Substitutions in a nanobody against a DUF2442 protein

The target is a DUF2442 domain-containing protein from Bacillota.

Target sequence: MVQIKEVIPQEDYLLEVILNNGSSISLNMKSRLNTVRFRMLADQEFFRKVTSDGRFVSWGDEVEISVSEVFQLAQK

Starting nanobody, numbered sequentially along the chain: QWQLVESGGGLVQAGGSLRLSCTASGFTISDNAMAWYRQTAGNEREWVAFINGRGSNTYAKSVKGRFTISRDNAKNTVYLQMNSLKPEDTAVYYCATDLQGDSGSDQEVYWGQGTPVTVSS

Folding the sequences together gives this model.
Amino acid sequence: MVQIKEVIPQEDYLLEVILNNGSSISLNMKSRLNTVRFRMLADQEFFRKVTSDGRFVSWGDEVEISVSEVFQLAQK
Amino acid sequence: QWQLVESGGGLVQAGGSLRLSCTASGFTISDNAMAWYRQTAGNEREWVAFINGRGSNTYAKSVKGRFTISRDNAKNTVYLQMNSLKPEDTAVYYCATDLQGDSGSDQEVYWGQGTPVTVSS
């Protein structure tokens, strides 16, 4: 089963998601900062505090993306 | 037809309190993030408060400690309790949610019509 190995916040609201199968996904969060769900990521300091437990990308208790959603968000 | 309807605004003196309500119809808010924004004339809407589907919440610095967002999913309603109001809080207050489309797609932000709040000195 594909899991998240590491998440790395980068410049301009890009997020690199490294998977346990050796692949990586570059996820552009900038275009989503105007949505209600992702608005608080506009704070650069908050954006950079991203973590993962292997199944989710998380920013505190407030914002959470599953590995399935990472693939879906990357397709745009 | 889907609607968000804000209510509870009005005229209040500085230091007073108001409780705003935002009730959804045509859809359920249960797992959705909800937020309050406010707008003064000639300016963009300013984010005020956020609550996710699990009840975790966050506030803009200008209102933290004075405003409390909460949700009652059984009533399909989000609240904003505004205490210690200041003239600077004068604005039209809107609630908003993301309408869920395809996962990972751009989502449309759905807005209510707004409820005006005036805080006099």

All structures and binding outcomes here are computer predictions, not measurements.

Problem: How does the starting nanobody respond to Phe50Asn in CDR2 and Gly104Ala in CDR3?

Solution: The mutant ranks far lower, so the start remains the working design. Phe50 rests against target Val36, Met40 and Glu62, while Gly104 only grazes target Lys76. The mutant has no reliable modelled position on the target. Losing an aromatic ring from a largely hydrophobic patch is a plausible cause, although the alanine may contribute.

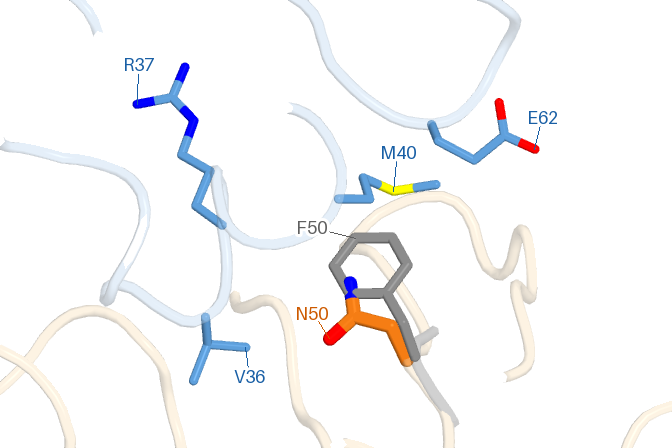
Phe50Asn laid onto the earlier pose by target Val36, Met40 and Glu62, with the old side chain gray, the new one orange and target residues blue. In every panel, a dashed line is a polar contact in that particular model; a bond that most other predictions lack is treated as absent in the text.

Problem: What follows from Asp98Phe and Gln107Tyr, both in CDR3?

Solution: Binding is predicted to be much weaker. Asp98 lies against target Thr35 and Val36 and hydrogen bonds to the backbone of target Val36 and Arg37, whereas Gln107 just brushes Thr35. Phenylalanine cannot form those side-chain bonds, which may explain why no convincing complex emerges.

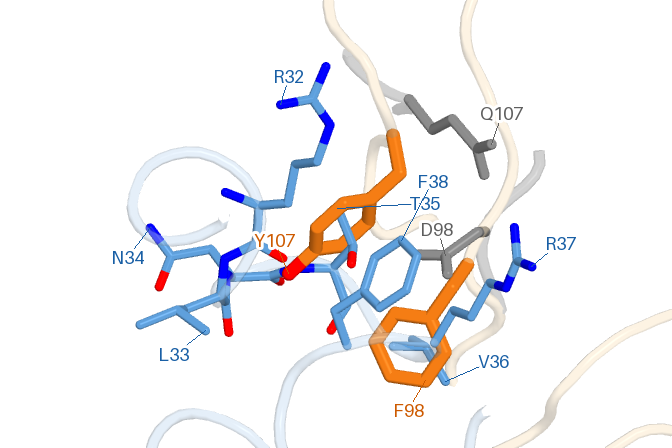
Asp98Phe and Gln107Tyr on the earlier pose, with target Thr35, Val36 and Arg37.

Problem: How does Ala33Asp in CDR1 fare together with Asp98Glu?

Solution: This pair ranks far below the working design, and its placement is uncertain. Glutamate keeps the charge of Asp98 but may be too long to meet the same backbone groups. Ala33 lightly touches target Val36 and Arg37, where a partly buried charge could also be costly.

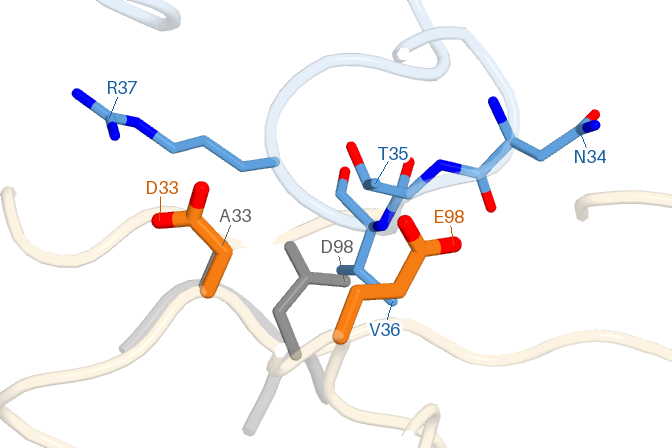
Asp98Glu and Ala33Asp on the earlier pose, beside target Thr35, Val36 and Arg37.

Problem: What happens when CDR3 takes Thr97Trp and Asp98Asn?

Solution: The mutant is predicted to bind far more weakly, with no dependable pose. Asparagine has nearly the shape of aspartate, but being neutral it may hold the backbone of target Val36 and Arg37 less well. Alternatively, tryptophan may be too bulky for position 97, where threonine scarcely meets target Val36.

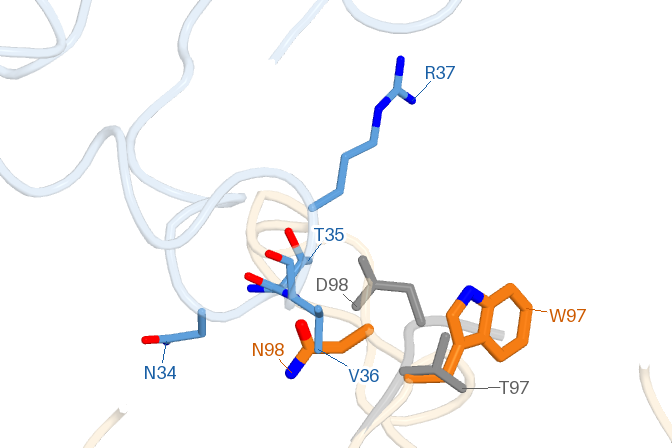
Asp98Asn and Thr97Trp overlaid on the earlier pose, with target Asn34 through Arg37.

Problem: Where does a mutant with Gly104Phe and Val109Leu in CDR3 rank?

Solution: It ranks much lower. Val109 sits against target Thr35, and Gly104 makes only glancing contact with target Lys76. Both replacements add bulk and might disturb the loop, but the new contacts cannot be modelled reliably and the cause stays open.

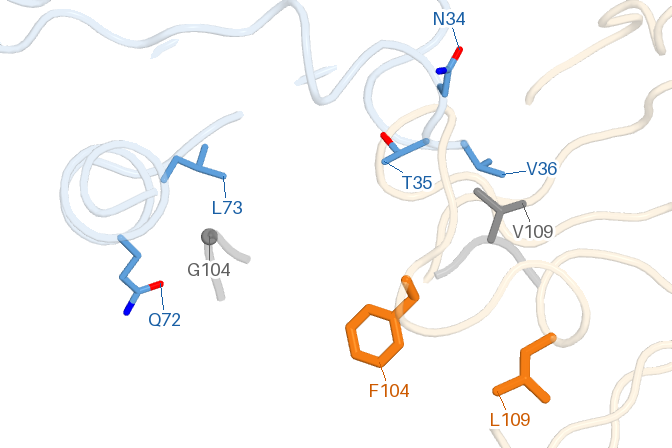
Gly104Phe and Val109Leu on the earlier pose, with target Thr35, Val36, Gln72 and Leu73.

Problem: What is the effect of Met34Asn in CDR1 with Gly104Trp in CDR3?

Solution: The mutant ranks lower and is set aside. Trp104 reaches target Arg37, Glu69, Gln72 and Leu73, and binder Ala33 settles against target Val36 and Arg37. However, binder Arg54 loses its hydrogen bond to the backbone of target Asp61. Position 34 hardly touches target Val36 before or after, but it usually faces a nanobody's core, which asparagine may unsettle. Added contact does not guarantee a better prediction.

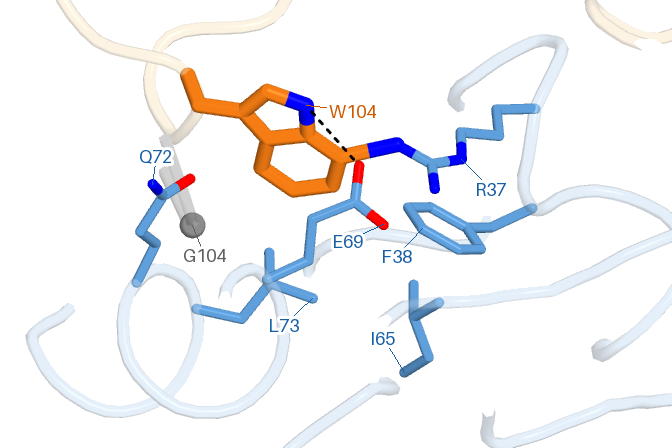
Gly104Trp with target Arg37, Glu69, Gln72 and Leu73, the old binder laid onto the new pose.

Problem: How do the CDR3 substitutions Asp98Met and Ser105Trp compare with the working design?

Solution: Predicted binding is far weaker, and no clear binding geometry remains. Methionine presumably cannot replace the hydrogen bonds from Asp98 to the target backbone. Ser105 only skims target Lys76, and the effect of a large ring there cannot be separated out.

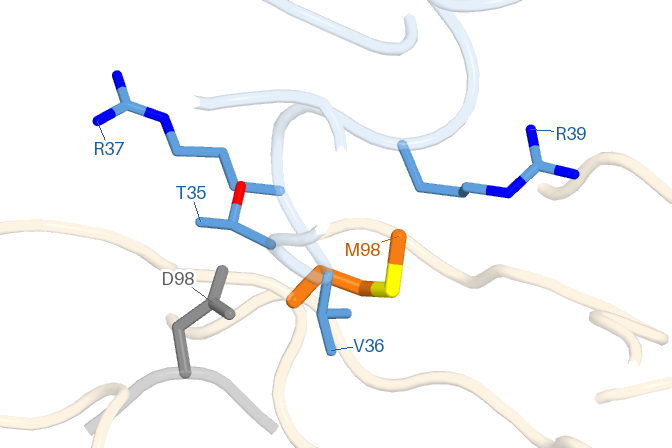
Asp98Met on the earlier pose, near target Thr35, Val36, Arg37 and Arg39.

Problem: What do Asn57Lys in CDR2 and Thr97Tyr in CDR3 do?

Solution: They rank lower than the working design and leave the pose in doubt. Asn57 has only marginal contact with target Glu62, as does Thr97 with target Val36, so lost contacts explain little. A tyrosine next to binder Asp98 might distort the base of CDR3.

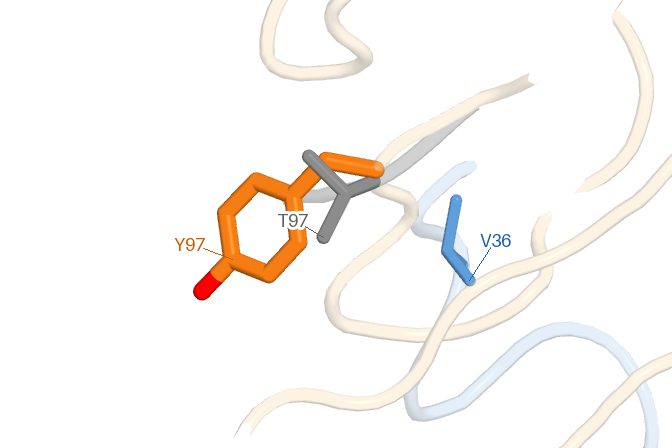
Thr97Tyr laid onto the earlier pose, with target Val36.

Problem: How does the nanobody fare with Phe50Tyr and Gly53Arg, both in CDR2?

Solution: It is predicted to bind more tightly, and this mutant becomes the working design. Tyr50 keeps a ring against target Val36 and Met40 and adds hydrogen bonds to the backbone of target Arg37 and Glu62. Where glycine had no lasting contact, Arg53 forms a salt bridge with target Glu69, though it also approaches the positive Arg37.

Nearby, binder Ala33 now leans on target Arg37, binder Arg54 lies against target Glu64, and binder Ser56 hydrogen bonds to the backbone of target Asp61. The gain probably reflects polar contacts added around a preserved hydrophobic patch, but neither substitution can claim it alone.

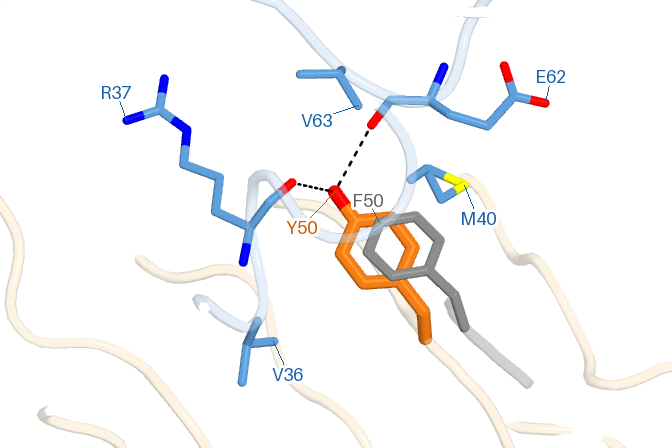
Phe50Tyr among target Val36, Arg37, Met40 and Glu62.

Problem: What comes of Arg53Tyr in CDR2 with Thr97Leu in CDR3?

Solution: The mutant ranks far lower and cannot be placed with confidence. Tyrosine removes the like-charge pairing with target Arg37 but also gives up the salt bridge to target Glu69. That loss may matter, as may a larger residue at position 97, which had little target contact to lose.

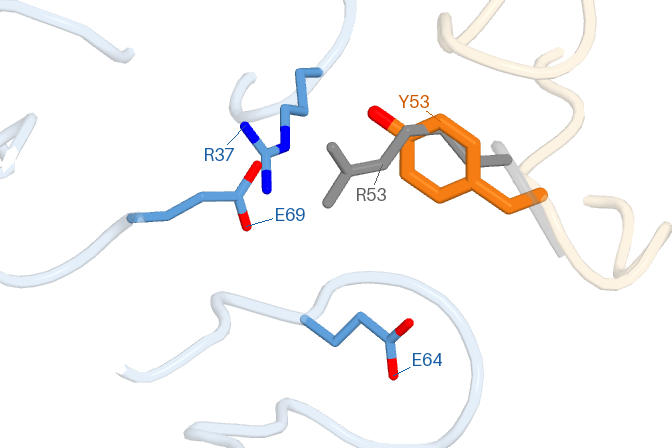
Arg53Tyr on the earlier pose, with target Arg37, Glu64 and Glu69.

Problem: How do Asn52Ala in CDR2 and Asp98Thr in CDR3 affect the prediction?

Solution: Much weaker binding is expected, and the modelled complex is unreliable. Asn52 hydrogen bonds to the backbone of target Asp61 and Glu62, and Asp98 to that of target Val36 and Arg37. Alanine has no polar side chain and threonine is short and neutral, so two anchors may be lost at once.

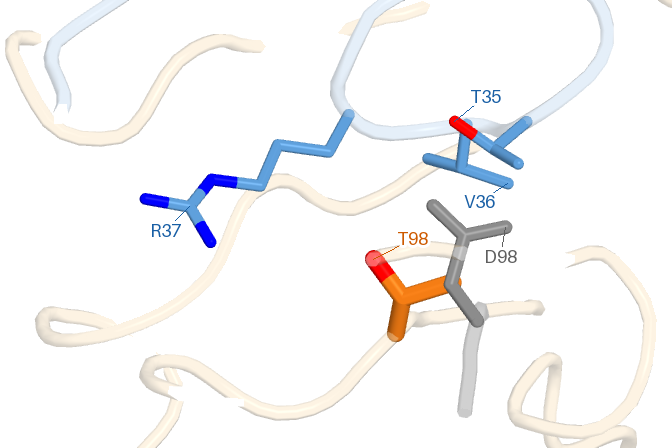
Asp98Thr beside target Thr35, Val36 and Arg37.

Problem: Where does Ala35Tyr in CDR1, combined with Asp98Trp, leave the design?

Solution: The combination ranks far lower, without a trustworthy pose. Ala35 just reaches target Val36, the same residue that Asp98 grips. Two large rings could crowd this spot, besides removing the aspartate's hydrogen bonds.

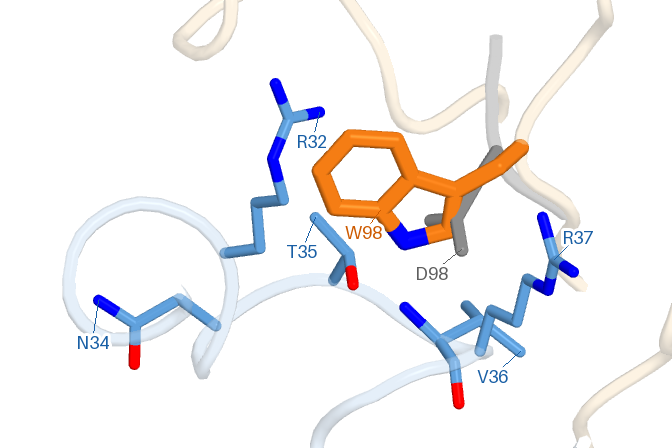
Asp98Trp overlaid on the earlier pose, with target Arg32, Thr35, Val36 and Arg37.

Problem: What results from Asn57Lys in CDR2 with Gln107Asp in CDR3?

Solution: The mutant ranks higher, and both substitutions enter the working design. Gln107 had no stable contact, but Asp107 forms a salt bridge with target Lys76, and neighbouring binder Asp106 gains one with target Arg32. Position 57 has no steady target contact with either side chain. This suggests that an acidic CDR3 suits these basic residues, although a contribution from Lys57 is not excluded. Since the lysine is tolerated here, Thr97Tyr looks the likelier liability in their earlier pairing.

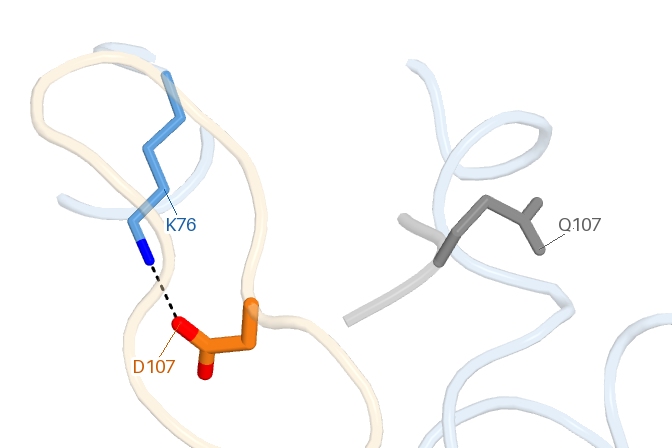
Gln107Asp and target Lys76, with the old binder laid onto the new pose.

Problem: How does CDR3 take to Gln100Pro and Asp106Glu?

Solution: Tighter binding is predicted, and both are carried forward. Asp106 had a hydrogen bond to target Ser31 and a salt bridge to target Arg32. The longer Glu106 gives up the former, keeps the latter and rests against target Lys76. Pro100 loses the glutamine's faint contact with that lysine, while binder Tyr50 gains packing against target Glu62. Extra reach from glutamate or a stiffer loop from proline could each account for the result.

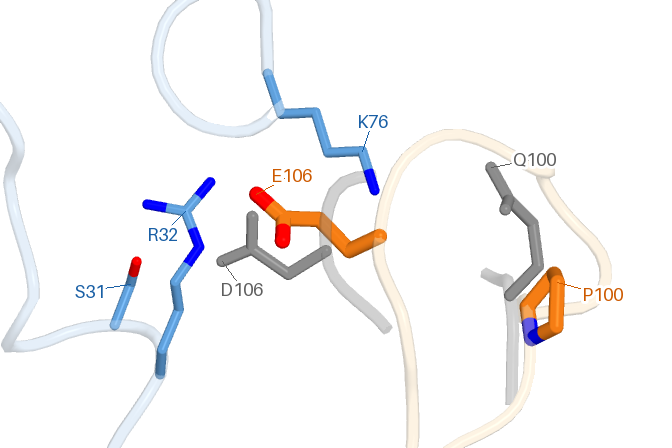
Asp106Glu and Gln100Pro with target Ser31, Arg32 and Lys76.

Problem: What happens with Ala35Leu in CDR1 and Ser105Trp in CDR3?

Solution: This mutant ranks much lower, and its contacts are uncertain. In the working design Ala35 fits against target Val36, so leucine may find too little room. Ser105 barely reaches target Lys76, but tryptophan there could alter the acidic stretch of the loop beside it.

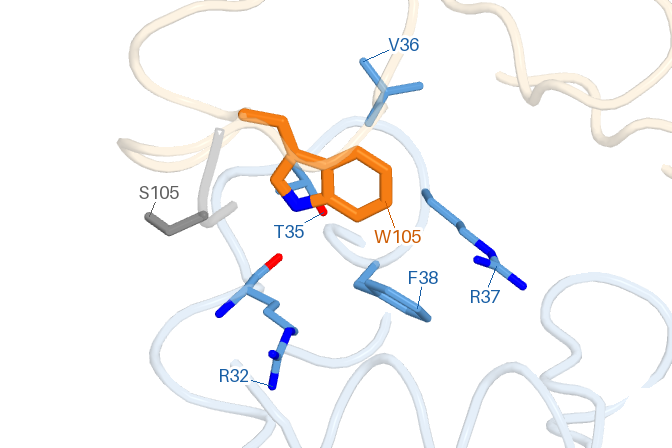
Ser105Trp on the earlier pose, with target Arg32, Thr35, Arg37 and Phe38.

Problem: What is predicted for Ser56Arg in CDR2 with Asp98Leu in CDR3?

Solution: The nanobody is expected to bind far more weakly, with no settled pose. Ser56 nestles against target Asp61 and hydrogen bonds to its backbone, a close fit that arginine may spoil despite its complementary charge. Leucine resembles Asp98 in shape but lacks its hydrogen-bonding group.

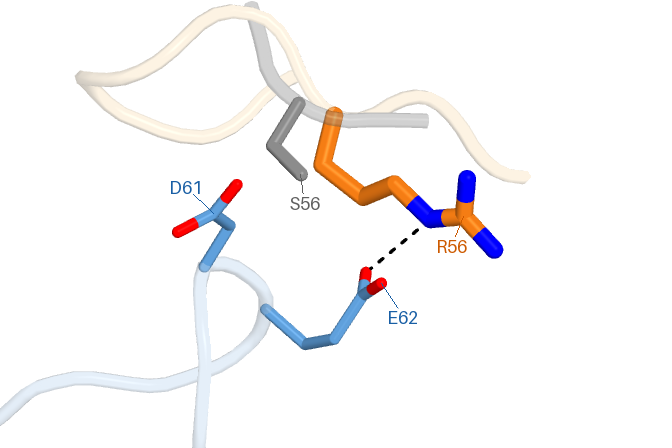
Ser56Arg next to target Asp61 and Glu62.

Problem: How do Ala96Phe and Glu106Asp in CDR3 rank?

Solution: They rank far lower and yield no credible complex. Glu106 pairs with target Arg32 and lies against target Lys76, but aspartate also made that salt bridge in an earlier working design. Suspicion therefore falls more on Phe96, which puts a large ring at the loop's base, where alanine only grazed target Val36.

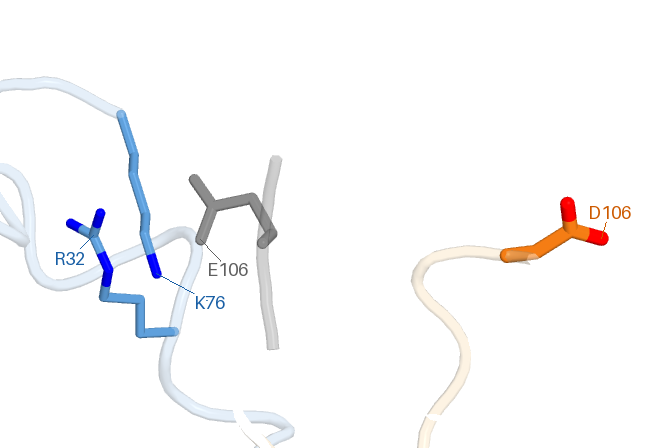
Glu106Asp laid onto the earlier pose, with target Arg32 and Lys76.

Problem: What do Thr58Gly in CDR2 and Val109Thr in CDR3 bring?

Solution: Binding is predicted to be much weaker, so the working design stands. Thr58 contacts target Met40, and Val109 sits against target Thr35 and Val36. Glycine removes one side chain and threonine makes the other polar. Both may erode hydrophobic packing, though the mutant's pose is too uncertain to show it.

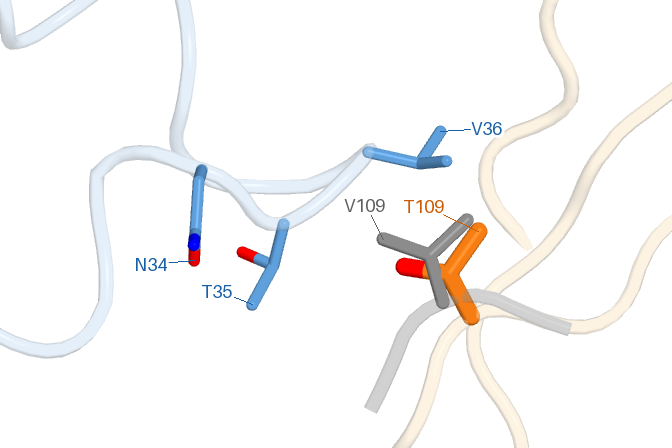
Val109Thr with target Asn34, Thr35 and Val36.

The best design overall carries Phe50Tyr, Gly53Arg, Asn57Lys, Gln100Pro, Asp106Glu and Gln107Asp. It ranks far higher than the start, and its interface is predicted with confidence.

Its sequence: QWQLVESGGGLVQAGGSLRLSCTASGFTISDNAMAWYRQTAGNEREWVAYINRRGSKTYAKSVKGRFTISRDNAKNTVYLQMNSLKPEDTAVYYCATDLPGDSGSEDEVYWGQGTPVTVSS

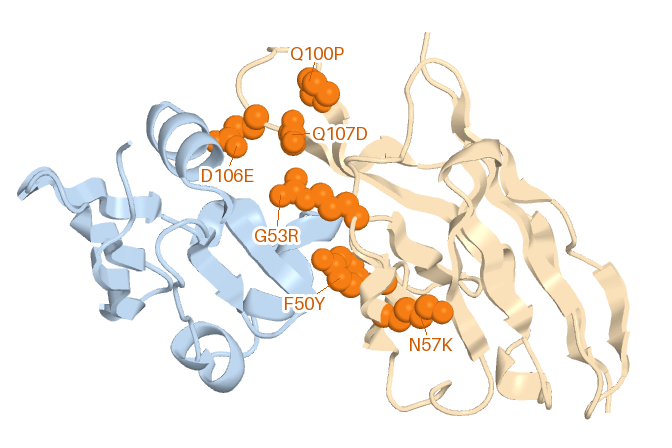
The whole final complex, with the target pale blue, the binder pale orange and side chains that differ from the start as orange spheres.

The predictions favor a binder that fits closely around target Val36 and Met40 and hydrogen bonds to exposed backbone nearby. That means an aromatic ring at position 50, with tyrosine also reaching the backbone of target Glu62. Ala33, Ala35, Thr58 and Val109 supply compact packing, and framework Trp47 lies against target Arg39. Aspartate is favored at position 98, against the backbone of target Val36 and Arg37, and every mutant that replaces it ranks far lower. In CDR2, the small polar Asn52 and Ser56 bond to the backbone around target Asp61.

Around this center, the predictions favor complementary charge: binder Arg53 and Arg54 for target Glu69 and Glu64, and acidic residues at 106 and 107 toward target Arg32 and Lys76, with Glu106 making the contacts in the best design. They disfavor mutants that remove the backbone anchors, strip away hydrophobic packing, or add bulk at binder positions 35, 96, 97, 104 or 105. Because every mutant carries two substitutions, each preference at a single position remains an inference.